The target is a bacterial DUF1697 domain-containing protein.

Target sequence: MTVFISLLQGINVGGQKRLGMEALRKIYQDLGFSLIRTYVQSGNVAFSTDEENCALLKDKIEVAITRACGFSTRVFIRTAGDLQRILNSNPFLTKRMEEASKLHISFLYQPVESSAWSRLSVPQGSQDEYAPGKMEVFLFCPNGYGKTKLSNSFFERKLGVPVTTRNWNTLEALYRMAQDVP

Starting minibinder sequence: MKNKKEVKKYIEELVQHDEDDSIKEAAEKLSKKDLLKVRKYLKENPEEFKKYKEIADFLLSSVEFELEQ

This is the structural model for those sequences.
């Protein structure tokens, strides 16, 4: 059994893609997943399964949501081990000791070639910084994420893959939720 | 959004999120007319969102950023 975290992109926002957390948990139950927990209304879900193929899990969940809800959303899959690695490897914390409230993490939907990172540059005039990870980007937003140009749309345009972003405190909460499995 | 009731509901649904990218993306999708309505409502009704002040301030910041683009 492996503990996974799935992150849904853009549900329950602006009156669109409405999906209650009870209904979301039932969708995961019907897929045969166990120990299902949700965090807030954004569709962050911890669950357990003996399936080890992340791409298959992603596809199953996306199809199930489309069938149950009539809309599609992208699902980003990570293991509890992935979250632990990410929590321990943020250079803005480990090397620079920046405040967690200024930190965000952008998850990539799929891998990118190493050459894709060369297409990134911080937009002119921005004080924000980023650092590439394995399948994520660490963000430092000294003036807050609301004013950053390093948005999901920016990374999607530059890297060519879908991206979803969470603040650092949410990442810590998701990891604790994944650890709360007997 | 056609009236204050719809603007209020939009804001109420967003401030119950704690996902910064979802709130920022919501602001990015608004028309200029709706951005102005949301900004106005937030500035005129700070007491209505006191329990969600941090998130409401974040939404206002995201709306103001989009208006500056």

Every structure here, and every verdict on whether a substitution helps, harms or preserves binding, is computed rather than measured.

Problem: What happens on changing the binder's glutamate 13 to glutamine, in helix 1?

Solution: Predicted binding is about the same, so the starting design remains the parent sequence, from which the next mutant is made. Glu13 forms a salt bridge with the target's Arg18, whereas neutral Gln13 hydrogen-bonds to the backbone of target Gly15. Binder His17 also gains a bond to the backbone of target Ile11, and these additions may offset the lost charge pair.

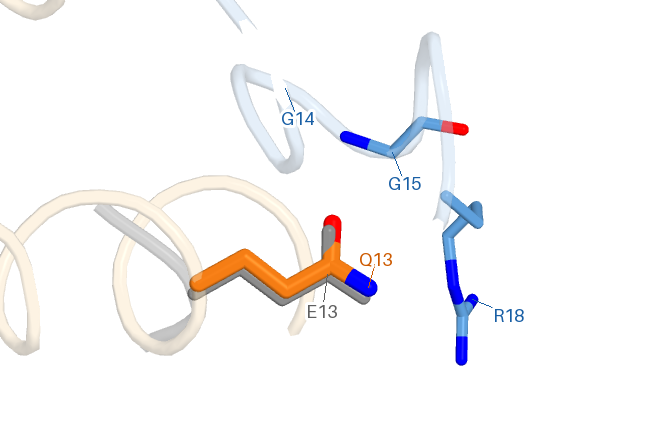
Glutamate 13 to glutamine, with the old side chain gray, the new one orange, and target Gly14, Gly15 and Arg18 blue. In every panel, a dashed line is a polar contact in that particular model; only those that persist from model to model count as bonds in the text.

Problem: What about glutamate 13 to tyrosine?

Solution: The calculation favors this mutant, and it becomes the parent sequence. In place of the salt bridge, Tyr13 rests against target Gly14 and Gly15 and hydrogen-bonds to Gln41 and the Asn12 backbone. Glycines leave a loop's backbone exposed, which plausibly suits a flat ring. Nearby, binder Glu19 and Asp20 gain bonds to target Asn167, although binder His17 lets go of target Asn12.

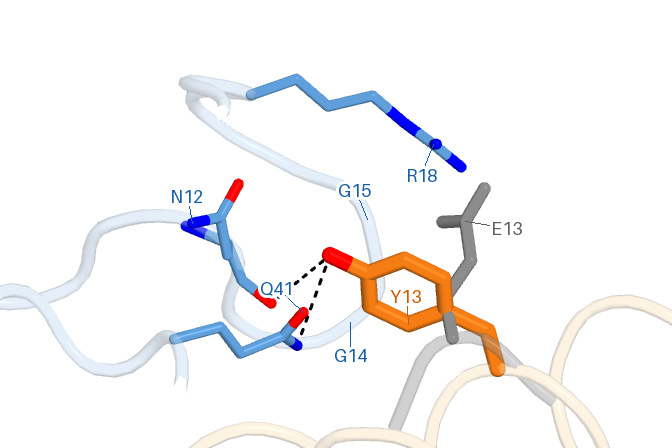
Glutamate 13 to tyrosine, beside target Asn12, Gly14, Gly15, Arg18 and Gln41.

Problem: How does the binder respond to tyrosine 13 to glutamine together with phenylalanine 65 to tyrosine, in helix 4?

Solution: The pair is predicted to weaken binding greatly and is not kept. In the parent, Tyr13 covers the target's glycine loop, and Phe65 lies against target Lys147, Thr148 and Lys149. The mutant cannot be placed reliably on the target, so there are no new contacts to explain the result. Losing the ring at 13, adding a hydroxyl at 65, or both could be responsible.

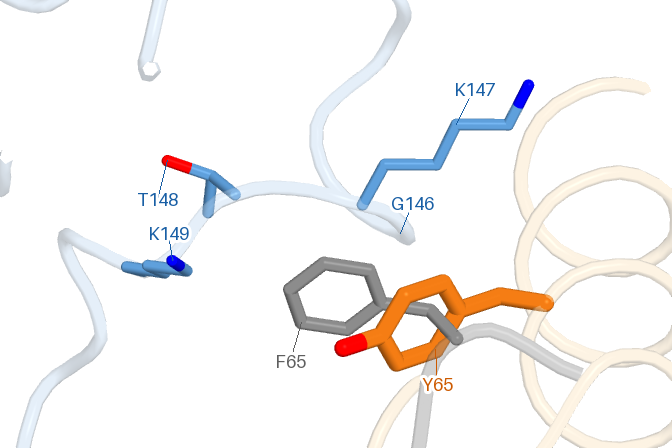
Phenylalanine 65 to tyrosine, with target Gly146 through Lys149.

Problem: What follows from histidine 17 to tyrosine, in helix 1, plus isoleucine 55 to lysine, in helix 4?

Solution: A large stabilization of the complex is predicted, and both substitutions enter the parent sequence. His17 touches target Gln41, while the larger Tyr17 reaches Asn12 as well. Binder Asp18 and Glu19 gain contacts with target Val13 and Ser42, respectively, though Tyr13 loses its hydrogen bonds. Neither residue at 55 makes lasting contact with the target, so Tyr17 seems the likelier contributor, but it is not tested alone.

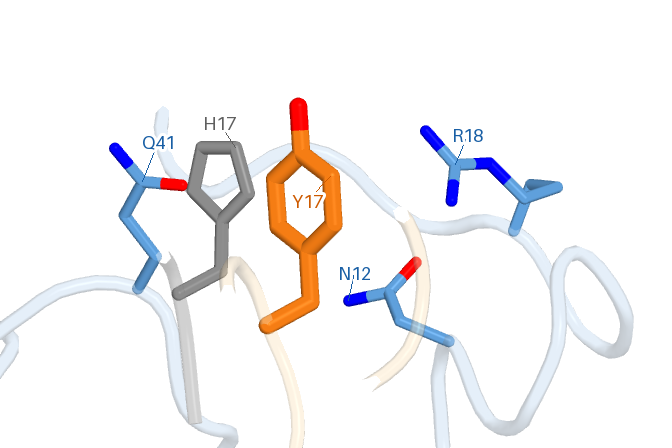
Histidine 17 to tyrosine, near target Asn12, Arg18 and Gln41.

Problem: What is the effect of serine 61 to glycine, in the binder's helix 4?

Solution: It is strongly disfavored by the calculation, and Ser61 stays. Both residues only graze target Gly146 and Lys147, so the contacts do not explain the drop. Glycine's flexibility tends to loosen helices, which might matter in this particular parent.

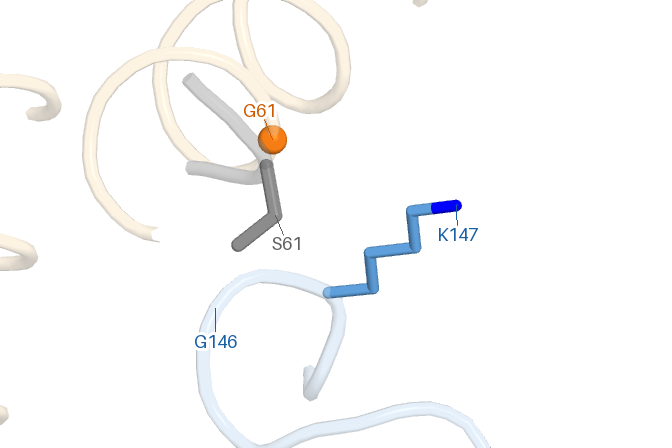
Serine 61 to glycine, opposite target Gly146 and Lys147.

Problem: How does the binder fare with glutamate 19 to tryptophan, in the loop after helix 1, and aspartate 21 to glutamine, in helix 2?

Solution: Binding is predicted to be much weaker, so the parent sequence stands. Both acids form salt bridges with target Arg166. Glu19 also hydrogen-bonds to target Ser42 and Asn44, and Asp21 to Asn152, Thr164 and the Thr165 backbone. Trp19 and Gln21 still touch this surface but make none of those bonds, suggesting that simple contact cannot replace a charged, polar network.

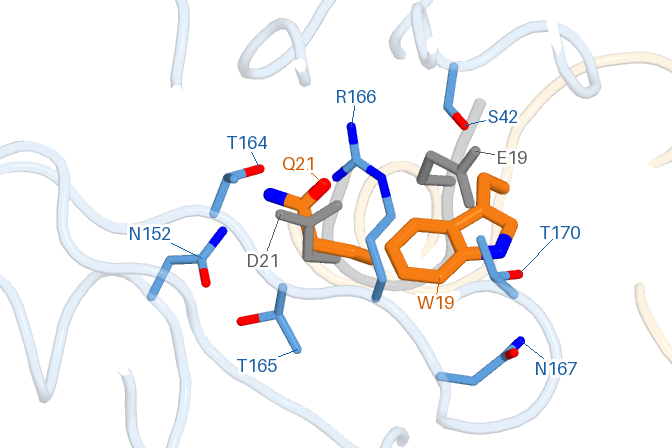
Glutamate 19 to tryptophan and aspartate 21 to glutamine, among target Ser42, Asn152, Thr164, Thr165 and Arg166.

Problem: What comes of aspartate 18 to serine, in that same binder loop, with phenylalanine 58 to valine, in helix 4?

Solution: This mutant is predicted to strengthen binding and becomes the parent sequence. Asp18 contacts target Val13 and bonds to its backbone, and Phe58 leans on target Tyr145 and Gly146, yet their smaller replacements hardly reach the target. The gains appear elsewhere: binder Ser61 settles against Gly146, and binder Glu64 and Glu68 form salt bridges with target Lys147. Less bulk may let helix 4 sit differently, though neither substitution can be credited alone.

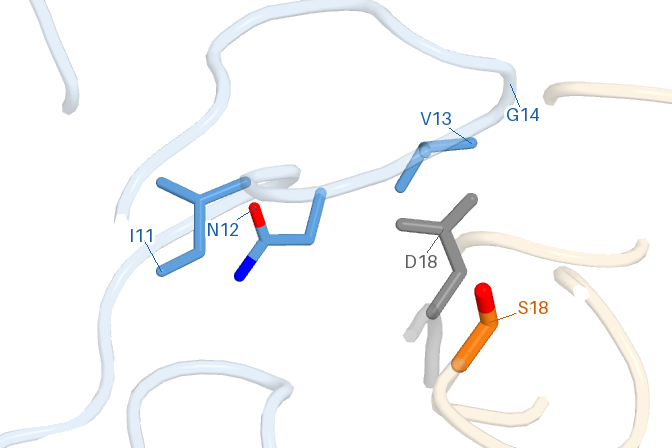
Aspartate 18 to serine, alongside target Ile11 through Gly14.

Problem: What do aspartate 20 to asparagine and lysine 24 to leucine do in the binder's helix 2?

Solution: They are predicted to destabilize the complex severely and are discarded. Asp20 hydrogen-bonds to target His104 and Asn167, while Lys24 lies along target Tyr145 and bonds to the backbone of Gly146 and Thr148. The mutant docks differently, with Asn20 against target Val13 and Leu24 against Asn12 and Ser42. That shift suggests the original pair helps set the binder's position.

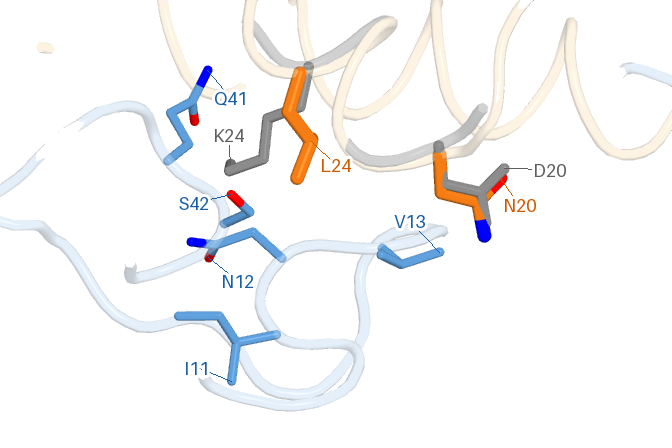
Aspartate 20 to asparagine and lysine 24 to leucine, with the old binder laid onto the new pose near target Asn12, Val13 and Ser42.

Problem: What about lysine 24 to threonine combined with phenylalanine 65 to methionine?

Solution: The calculation disfavors the combination, leaving the parent sequence unchanged. Thr24 still touches target Tyr145 but is probably too short to make lysine's backbone hydrogen bonds. Met65 preserves phenylalanine's contacts with target Lys147 and Lys149. The binder also loses its salt bridges to Lys147 and the bond from Asp20 to target Asn167, so the cost may be spread across the interface.

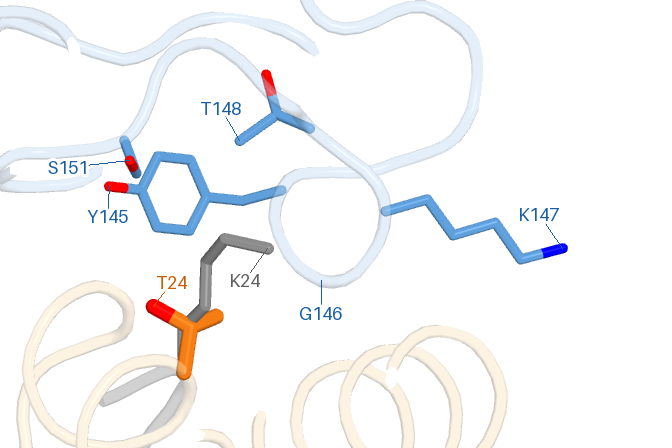
Lysine 24 to threonine, facing target Tyr145 through Thr148.

Problem: How does tyrosine 13 to glutamate play out alongside glutamate 19 to alanine?

Solution: Predicted binding is essentially unchanged, and the parent sequence is retained. Ala19 still touches target Arg166 but gives up the salt bridge and the bonds to Ser42 and Asn44. Glu13 trades tyrosine's contact with target Asn12 for a salt bridge to Arg18 and a bond to the Gly15 backbone. Either the gains balance the losses, or Glu19 matters less than its contacts suggest.

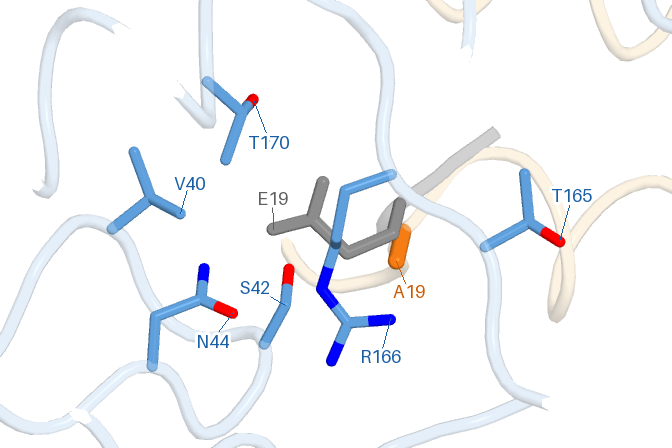
Glutamate 19 to alanine, with target Ser42, Asn44 and Arg166.

Problem: And if the substitutions are tyrosine 17 to asparagine and glutamate 19 to glycine?

Solution: Weaker binding is predicted, and neither is carried forward. Tyr17's contact with target Gln41 disappears, as do Glu19's side-chain interactions. Asn17 and Gly19 instead use their own backbones to bond to target Asn12 and Ser42, respectively, and binder Glu25 loses its bond to target Asn152. The missing ring or a more flexible loop could account for the decline.

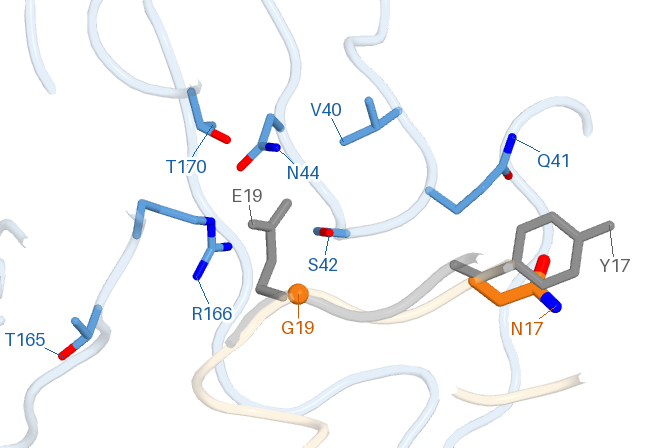
Tyrosine 17 to asparagine and glutamate 19 to glycine, near target Gln41, Ser42, Asn44 and Arg166.

Problem: How does the binder take aspartate 20 to methionine with lysine 24 to tyrosine?

Solution: This mutant is heavily disfavored by the calculation and is set aside. No trustworthy binding arrangement emerges, so its contacts are unknown. Methionine cannot reproduce Asp20's bonds to target His104 and Asn167, and a rigid tyrosine may fit poorly where flexible Lys24 reaches the target backbone.

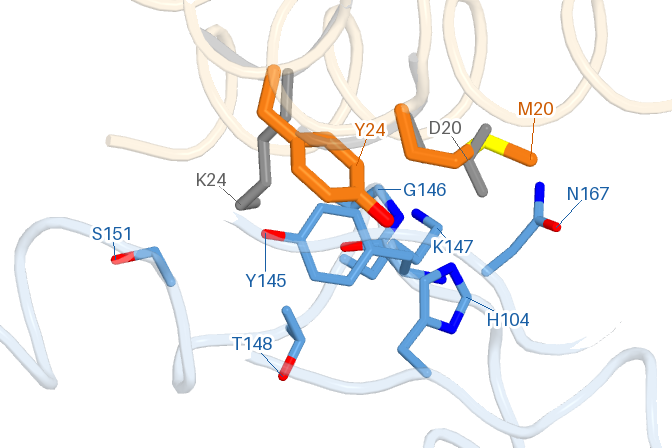
Aspartate 20 to methionine and lysine 24 to tyrosine, with the mutant laid onto the parent's pose beside target His104, Tyr145, Thr148 and Asn167.

Problem: What happens with aspartate 20 to threonine and lysine 24 to glutamine?

Solution: The complex is predicted to be far less stable, so the parent sequence holds. Thr20 and Gln24 keep contact with target Tyr145, but the hydrogen bonds of Asp20 and Lys24 vanish, along with helix 4's salt bridges to target Lys147. Polarity alone appears insufficient here, and charge and reach probably matter too.

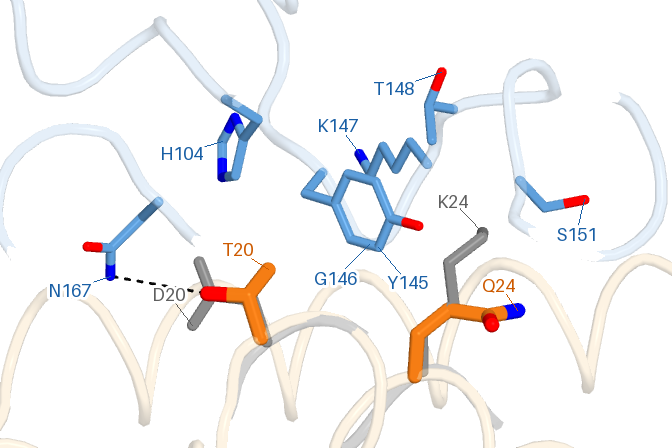
Aspartate 20 to threonine and lysine 24 to glutamine, among target His104, Tyr145, Lys147 and Asn167.

Problem: What results from glutamate 19 to histidine plus glutamate 64 to alanine, in helix 4?

Solution: Together they are predicted to weaken binding sharply, and both glutamates stay. Like Glu19, His19 hydrogen-bonds to target Ser42 and Asn44, but it offers Arg166 a hydrogen bond in place of a salt bridge. Ala64 cannot pair with target Lys147, and binder Glu68 loses its bridge as well. Removing acids opposite these basic patches is a plausible cause, though the share of each is unresolved.

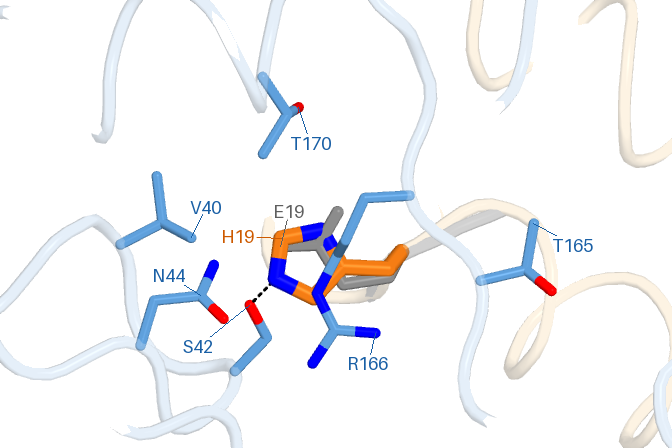
Glutamate 19 to histidine, beside target Ser42, Asn44 and Arg166.

Problem: What does serine 61 to glycine do when paired with phenylalanine 65 to methionine?

Solution: The calculation finds little difference, and the parent sequence is kept. Gly61 only brushes target Gly146 and Lys147, against which Ser61 rests, and binder Glu68 loses its salt bridge. Met65 keeps phenylalanine's contacts and adds target Thr148, while binder Val58 meets target Tyr145. These gains may compensate, or this parent may tolerate glycine better than the earlier one.

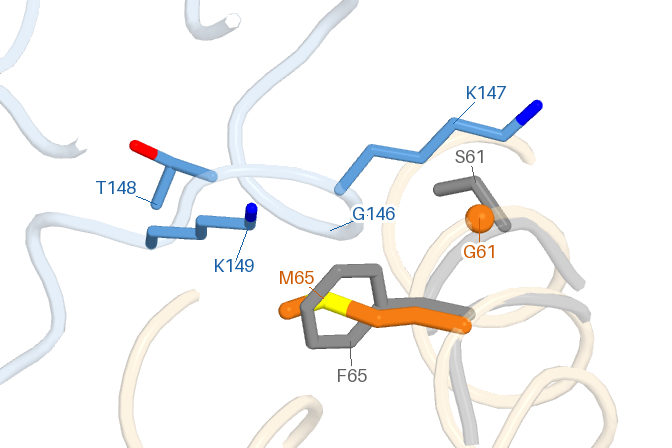
Serine 61 to glycine and phenylalanine 65 to methionine, along target Gly146 through Lys149.

The best design overall carries glutamate 13 to tyrosine, histidine 17 to tyrosine, aspartate 18 to serine, isoleucine 55 to lysine and phenylalanine 58 to valine. It is predicted to bind far better than the start, with a confidently modelled interface.

Final sequence: MKNKKEVKKYIEYLVQYSEDDSIKEAAEKLSKKDLLKVRKYLKENPEEFKKYKEKADVLLSSVEFELEQ

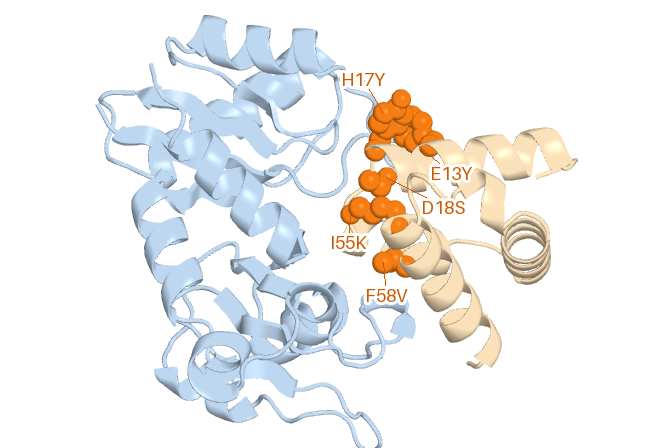
The whole final complex, with the target pale blue, the binder pale orange and side chains that differ from the start as orange spheres.

For this target, the predictions favor a binder with a charged core running from position 19 to 24. Asp20 meets target His104 and Asn167, Asp21 pairs with target Arg166, and the long Lys24 reaches past target Tyr145 to the backbone beyond. Glu19 adds to the network around Arg166, although alanine is tolerated there when Glu13 returns. These positions are only changed in pairs, so their individual weights are uncertain.

Around that core, the calculations favor tyrosines at binder positions 13 and 17, against target Asn12 and Gln41. On helix 4 they favor acids at 64 and 68 facing target Lys147, and a sizeable hydrophobic side chain at 65 along target Lys147 and Lys149. Smaller residues suffice at binder positions 18 and 58.

The predictions argue against replacing the binder's charged pairs at 20 and 24, 19 and 21, or 19 and 64 with neutral residues, even polar ones. Glycine at binder positions 19 and 61 also calls for caution, with its predicted cost at 61 depending on the rest of the sequence.